User: The target is a transposase IS200-like domain-containing protein from Candidatus Buchananbacteria, possibly just one domain of it, and the binder is a nanobody.

Target sequence: MANKKDPHRPPHLLRDETYYFITSRTLDGPRYFNSPEKKKMLIEIINKALKKCNFSCQNWVVLDNHYQLIIYVKESKNLGDFIKSINGASARMVNKIDKVKGRKIWYQYWDKCLEGESDFWTHVNYNHYNPVKHGYVNKMEDYEFSSYREYLKRYGKEFMDEYFEIYPVRLVGFDD

Starting nanobody: EVQLVESGGGLVQAGGSLRLSCVASGINIYGTMMAWYRQPPGNERDWVATIGIRRKQYADSVKGRFTVSRDNAKNTLYLQMNSLEPEDTATYYCWDEFRRIWGQGTLVTVSS

In silico complex, binder last:
């Protein structure tokens, strides 16, 4: 379960040009991003990091105390810098807003290379359901700070419900 | 290596029909979310249709006239285009949503 590059691996292995699931959580779980303004700030920082690293975001959710992304990673060498830039900039900005110095915001992050189309859709559903799981809303479409509404617009409700049944969130081994 | 190769484009008069094919290699098209897009001359690529596991979806501009389908034995995605209009003139591309792979495109020209 090592996430390190092996220098002896063939150059055409699929660690580049594939999807990664990213989760980053606050230290001990405090809800530092507990307002729409703070969530919008975090989303802007994420968008800037995506552009800088030439990554694209396929799926996302931002909660009060963690964010989760599925990104398409062209060059995996940039992944560490991507996550660190988000966490660094967002920590500085939320501490500035809160008028706090020296407060550590983020504790740990985790990245997983997604293994195939079923793994991808299972994690899409996991991210979209996360606000319901944590009691922010009763229905996924009621949460503003996720990609679920974008998916509804693109695919429609019946399509999304079908995929939710086919790829249920219980198949994800990660518990946040 | 995954490749998508479109064919079946050509010149057709308005009201006519064409069937586009997209032959996939390096993947099993069954269970893969596939789509058709089109790029009118001088414009951006527009979404046309998507086929998932069971369900199909269409852009409003093509509903009732176009049908997306696949033949798993031939590993081929199809777009049946009926009642063609000059506005349907475009290069048509197939797209593998998960792998983010485009085909090379096939040109459809609809004359009035």
């Amino acid at each position: 379960m090592a996430n390190k590059k092996d220098p002896h691996r063939p150059p055409h292995l699929l660690r580049d040009e594939t999807y990664y699931f990213i989760t980053s959580r606050t230290l001990d779980g405090p809800r530092y991003f507990n307002s729409p303004e703070k969530k919008k700030m975090l989303i802007e920082i994420i968008n800037k990091a995506l552009k800088k690293c030439n990554f694209s975001c396929q799926n996302w959710v931002v909660l009060d105390n963690h964010y989760q992304l599925i990104i398409y990673v062209k060059e995996s060498k940039n992944l560490g810098d991507f996550i660190k830039s988000i966490n660094g900039a967002s920590a500085r900005m939320v501490n500035k807003i809160d008028k706090v110095k020296g407060r550590k915001i983020w504790y740990q992050y985790w990245d997983k290379c997604l293994e195939g189309e079923s793994d991808f859709w299972t994690h899409v559903n996991y991210n979209h359901y996360n606000p319901v799981k944590h009691g922010y809303v009763n229905k996924m479409e009621d949460y503003e700070f996720s990609s679920y509404r974008e998916y509804l617009k693109r695919y429609g409700k019946e399509f999304m419900d079908e995929y939710f049944e086919i790829y249920p969130v219980r198949l994800v081994g990660f518990d946040d | 290596e995954v490749q998508l190769v479109e064919s079946g484009g050509g010149l057709v008069q308005a009201g006519g029909s064409l069937r586009l094919s997209c032959v996939a290699s390096g993947i099993n098209i069954y269970g893969t979310m596939m789509a058709w897009y089109r790029q009118p001359p001088g414009n951006e690529r527009d979404w046309v249709a998507t086929i998932g596991i069971r369900r199909k979806q269409y852009a409003d501009s093509v509903k009732g006239r176009f049908t997306v389908s696949r033949d798993n034995a031939k590993n081929t995605l199809y777009l049946q285009m009926n009642s063609l209009e000059p506005e349907d003139t475009a290069t048509y591309y197939c797209w593998d949503e998960f792998r983010r792979i485009w085909g090379q495109g096939t040109l459809v020209t609809v004359s009035s």

What is the site like?

Model: It is largely helical, with aromatic residues (Phe120, Trp121, Tyr155, Phe159, Tyr163) among acidic ones (Glu117, Glu158, Glu162). Strand residues Tyr19 and Tyr72 also contribute. Numbering is sequential along each chain, without an antibody scheme. All structures and outcomes here are model predictions rather than experimental results.

User: Is Y30K with R55T a gain or a loss for binding?

Model: A predicted gain, so this variant becomes the working design. In CDR2, Thr55 gives up arginine's salt bridge to target Glu158, but still rests against Glu158 and Phe159 and adds hydrogen bonds to Glu162. CDR1 position 30 has no lasting contact either way, which suggests R55T matters more, though neither mutation is isolated.

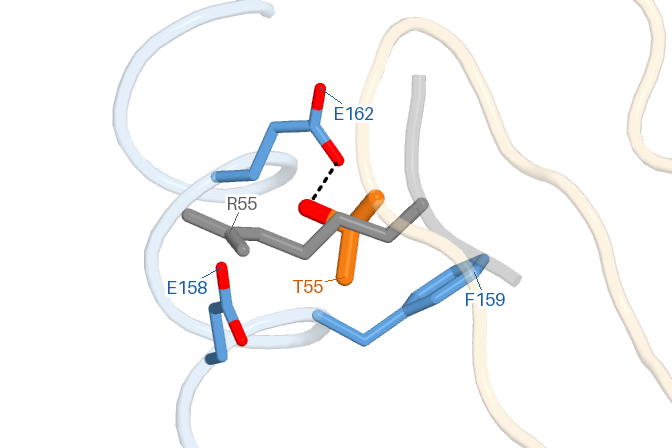
R55T beside Glu158, Phe159 and Glu162, with the old side chain gray, the new one orange and target residues blue. The close-ups each come from a single predicted structure, whose polar contacts are dashed; the discussion ignores those that don't recur across predictions.

User: With I53L and R54S, does it hold the target as well as before?

Model: No, it is predicted to hold less well, and both are dropped. In CDR2, Leu53 keeps target Tyr163 and Ile166 and reaches Tyr167. Ser54 hydrogen-bonds to Glu162 but cannot reproduce arginine's salt bridges to Glu162 and Glu165. Losing that charge on an acidic helix may explain the decline.

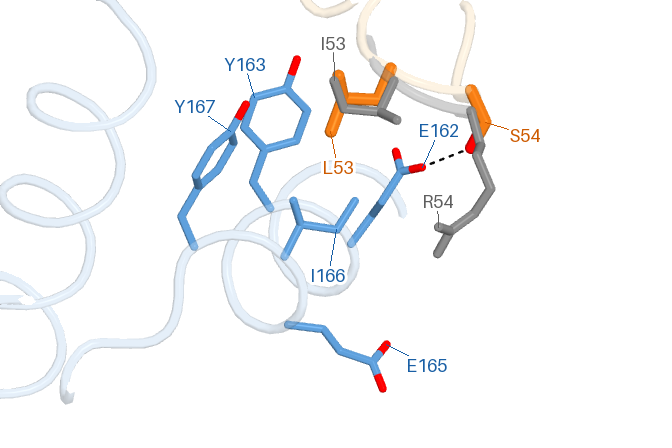
I53L and R54S with target Glu162, Tyr163, Glu165, Ile166 and Tyr167.

User: Verdict on Q57V?

Model: Beneficial in the prediction, and it joins the working design. Gln57 in CDR2 lies against target Tyr155, while valine touches both Tyr155 and Phe159. A compact nonpolar side chain probably suits these rings better than a polar amide.

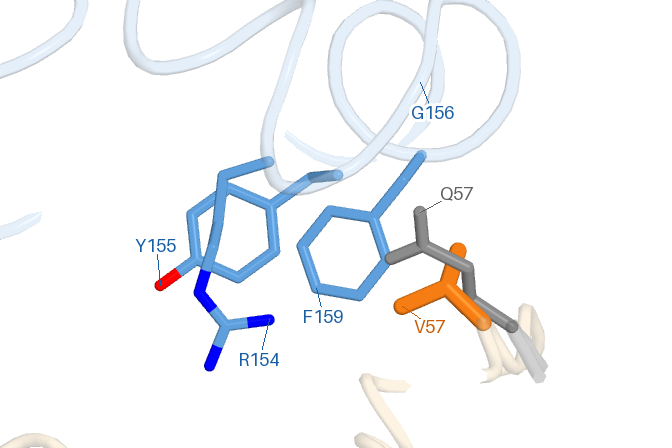
Q57V near target Tyr155 and Phe159.

User: Would G31E bind less well than the working design?

Model: No, about as well by prediction, so Gly31 stays. This CDR1 glycine only grazes target Glu117 and Tyr167, and glutamate only grazes Glu117. The added charge seems too peripheral to matter.

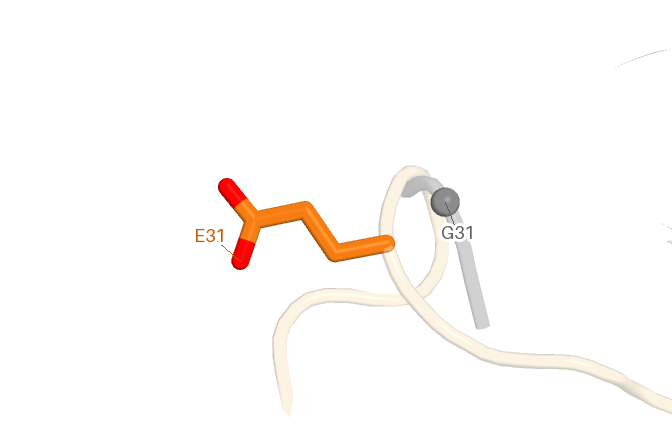
G31E, with no target residue close enough to draw.

User: Is T32S with M33R a gain or a loss?

Model: A computed gain, and both CDR1 mutations are kept. Ser32 hydrogen-bonds to target Glu117, which threonine merely touches. Arg33 preserves methionine's backbone bond to Glu117 and its contacts with Trp121, Tyr155 and Phe159, adding hydrogen bonds to Tyr155 and Tyr163. Arginine's long stem can lie against rings while its tip bonds to hydroxyls, though this variant cannot divide the credit.

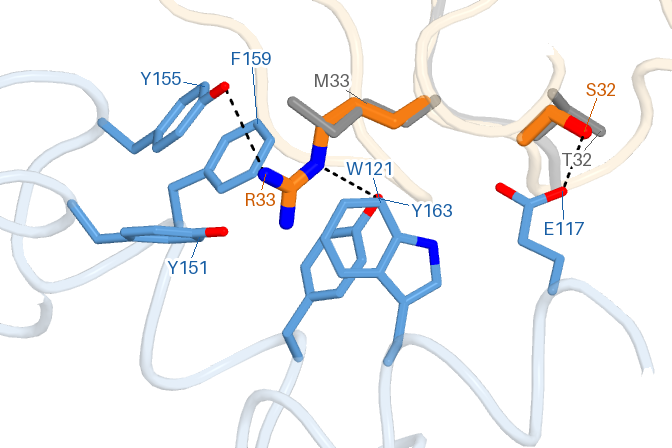
T32S and M33R with target Glu117, Trp121, Tyr155, Phe159 and Tyr163.

User: Does S32Y still hold on as well?

Model: Yes, and even better in the model, so it is carried forward. Tyr32 trades serine's hydrogen bond for packing against target Gly116 and Glu117. The binder's Arg33 gains a salt bridge to Glu117, though it loses its bond to Tyr163. The ring plausibly covers the surface left open by glycine and helps position its neighbor.

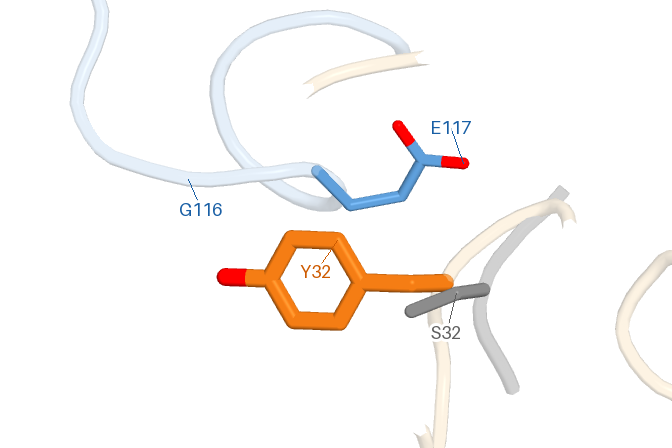
S32Y beside target Gly116 and Glu117.

User: Verdict on Y32H with T55N?

Model: Strongly detrimental, as predicted, and neither is kept. His32 hydrogen-bonds to target Glu117 but no longer covers Gly116, and the binder's Arg33 loses its bond to Tyr155. Asn55 makes the same contacts as threonine. That points toward the smaller ring at 32, without clearing T55N.

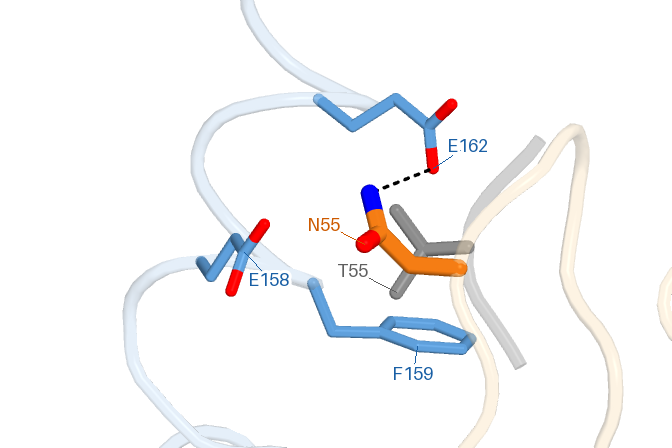
T55N beside target Glu158, Phe159 and Glu162.

User: Would G52H with F98M bind less well?

Model: Yes, far less well by prediction, so both are discarded. The model cannot place this variant reliably, leaving its contacts unknown. In the working design, Gly52 in CDR2 skims target Phe159 and Tyr163, while Phe98 in CDR3 nestles against Tyr19, Gly116, Glu117 and Phe120. Histidine might crowd the first spot, or methionine fill the second poorly.

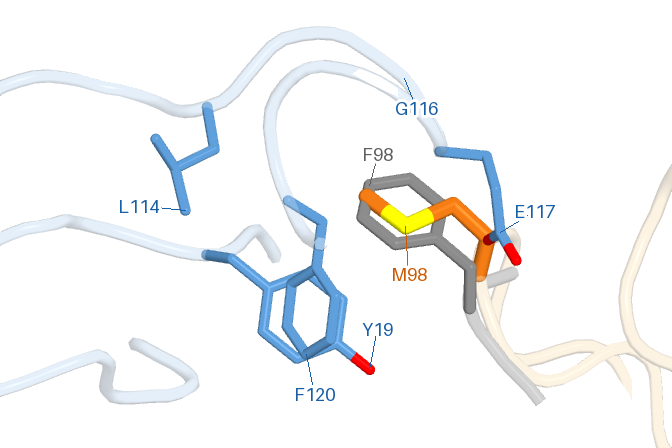
F98M with target Tyr19, Gly116, Glu117 and Phe120.

User: Is I53L alone a gain or a loss?

Model: Seemingly neither, a predicted wash, and Ile53 stays. Leucine keeps the contacts with target Tyr163 and Ile166 and adds Tyr167, while the binder's Arg54 loses its salt bridge to Glu162. This makes R54S the likelier cause of the earlier decline, although that one bridge appears dispensable here.

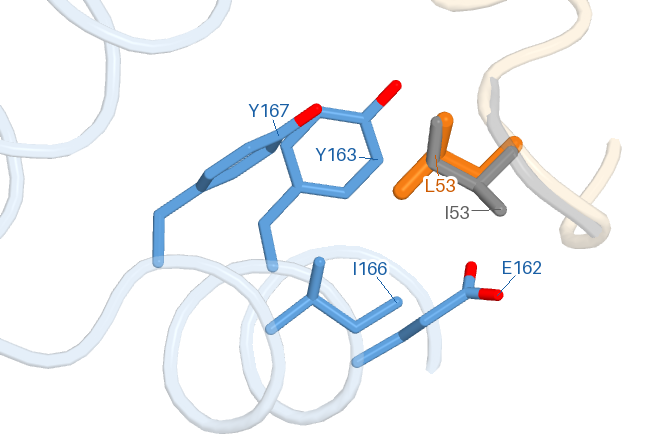
I53L with target Glu162, Tyr163, Ile166 and Tyr167.

User: Does F98M with R100D hold on as well as before?

Model: No, its modelled hold is much weaker, and the working design stands. In CDR3, Met98 touches the same residues as phenylalanine but loses the backbone hydrogen bond to target Tyr19. Arg100 bonds to Tyr19 and leans on Tyr72, whereas the short, negative Asp100 keeps neither contact. Both mutations loosen the link to Tyr19, so either could be responsible.

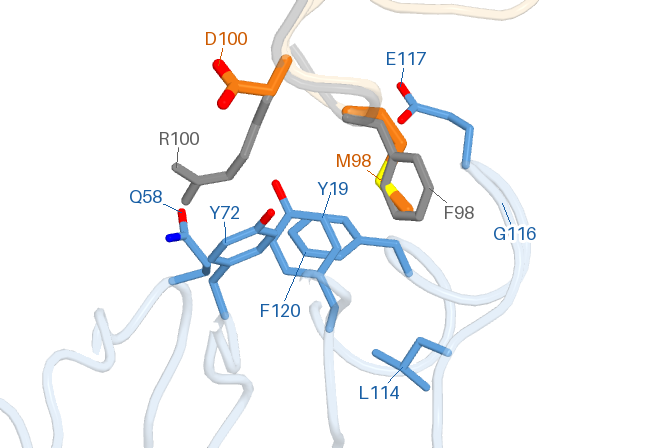
F98M and R100D with target Tyr19, Tyr72, Gly116, Glu117 and Phe120.

User: Verdict on Y32K?

Model: Highly detrimental in the prediction, so Tyr32 remains. Lysine touches target Glu117 but leaves Gly116, and the binder's Arg33 loses its Glu117 salt bridge and its packing on Tyr155. Contacts gained elsewhere do not make up for this. A positive charge looks attractive beside glutamate, yet the broad ring appears more useful.

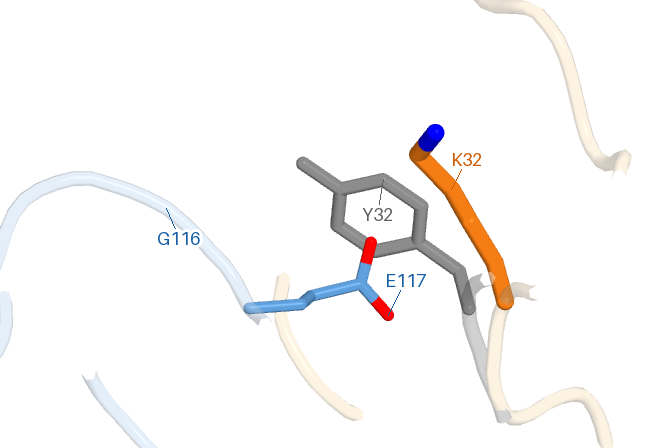
Y32K beside target Gly116 and Glu117.

User: Would E97L bind less well than the working design?

Model: Yes, it is expected to bind much less well and is not kept. Glu97 in CDR3 only brushes target Tyr19 and Tyr155. Leu97 gains a backbone hydrogen bond to Tyr19, while the binder's Arg100 loses its own bond there. That exchange does not explain so large a drop.

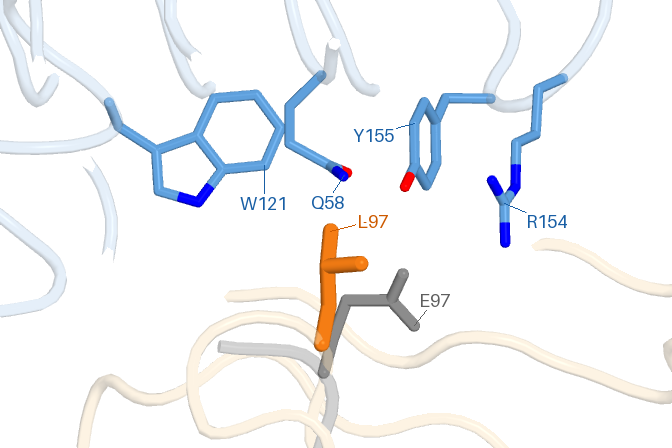
E97L with target Gln58, Trp121, Arg154 and Tyr155.

User: Is G31S with R33K a gain or a loss?

Model: A large predicted loss, so both are set aside. Ser31, like glycine, hardly meets the target. Lys33 keeps the backbone bond to Glu117 and still contacts Trp121, Tyr155 and Phe159, but loses the salt bridge, the Tyr155 hydrogen bond and the Tyr163 contact. Charge alone probably cannot replace arginine's flat, branched tip, although G31S may contribute.

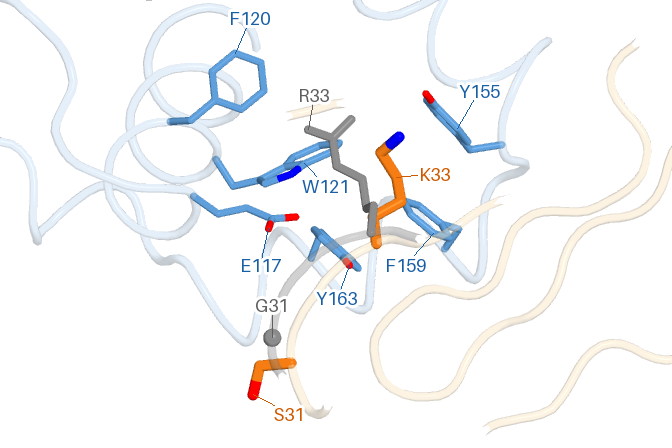
G31S and R33K with target Glu117, Trp121, Tyr155, Phe159 and Tyr163.

User: Does I53L with V57T still hold on as well?

Model: No, the computed hold is weaker, and the working design is unchanged. Leu53 again adds target Tyr167, and Thr57 lies against Tyr155 just as valine does. Since I53L alone is neutral, V57T is the likely cause. Threonine swaps a methyl for a hydroxyl, which may be unwelcome against a ring.

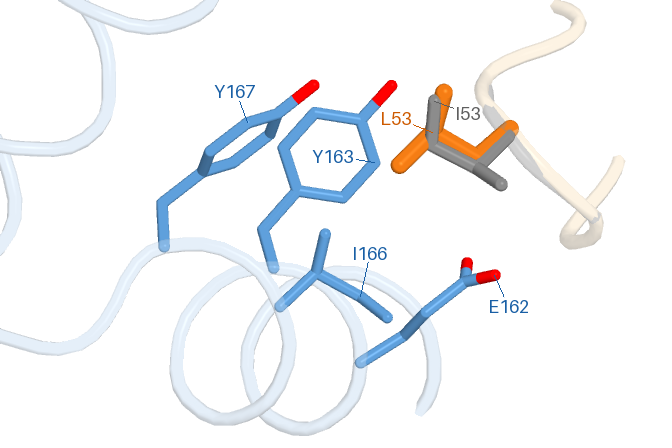
I53L near target Tyr163, Ile166 and Tyr167.

User: Verdict on R33M?

Model: Very detrimental by prediction, so Arg33 stays. Methionine retains the backbone bond to target Glu117 and the packing on Trp121, Tyr155 and Phe159. It loses the salt bridge, the Tyr155 hydrogen bond and the Tyr163 contact. This single mutation shows that arginine matters in the working design, probably by supplying polar bonds as well as packing.

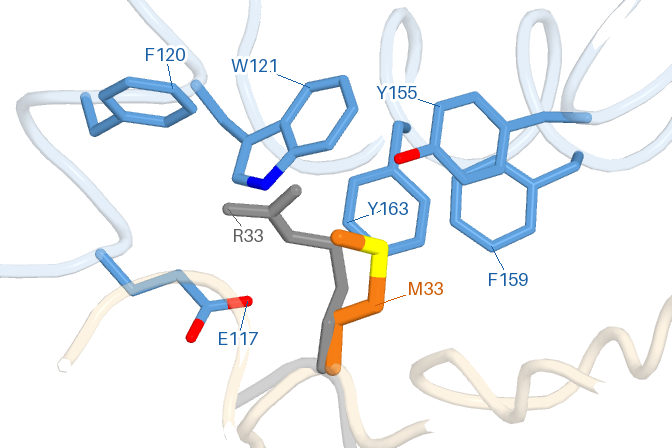
R33M with target Glu117, Trp121, Tyr155, Phe159 and Tyr163.

User: Which design comes out best overall?

Model: The one carrying Y30K, T32Y, M33R, R55T and Q57V. It is predicted to bind far better than the start, with a confidently modelled interface.

Final sequence: EVQLVESGGGLVQAGGSLRLSCVASGINIKGYRMAWYRQPPGNERDWVATIGIRTKVYADSVKGRFTVSRDNAKNTLYLQMNSLEPEDTATYYCWDEFRRIWGQGTLVTVSS

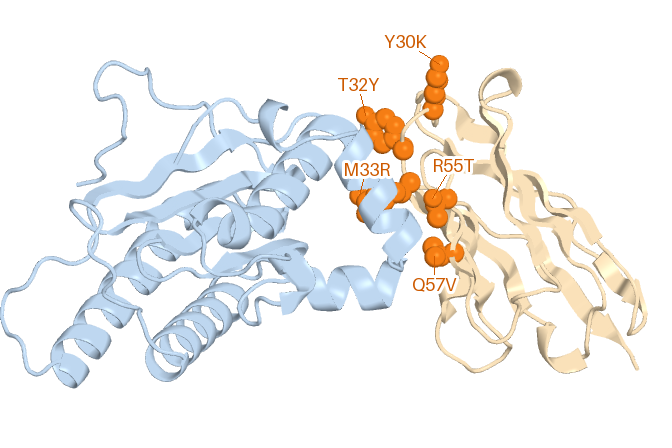
The whole final complex, with the target pale blue, the binder pale orange and side chains that differ from the start as orange spheres.

User: What does this target want from a binder?

Model: The predictions favor side chains that pack against its rings and pair with its glutamates. The clearest preferences are in CDR1: tyrosine at 32 over target Gly116 and Glu117, and arginine at 33 linking Glu117 to the aromatic cluster around Tyr155.

In CDR2, they favor isoleucine or leucine at 53 against Tyr163 and Ile166, and nonpolar valine at 57 against Tyr155. Arginine at 54 and threonine at 55 suit Glu162, though that evidence comes from paired mutations. In CDR3, they favor keeping Glu97, along with Phe98 and Arg100 at target Tyr19, although the last two are never changed alone.

The substitutions to avoid are lysine at 32, methionine at 33 and leucine at 97. Lysine at 33, serine at 54, threonine at 57 and a bulky residue at 52 are also suspect, on less direct evidence.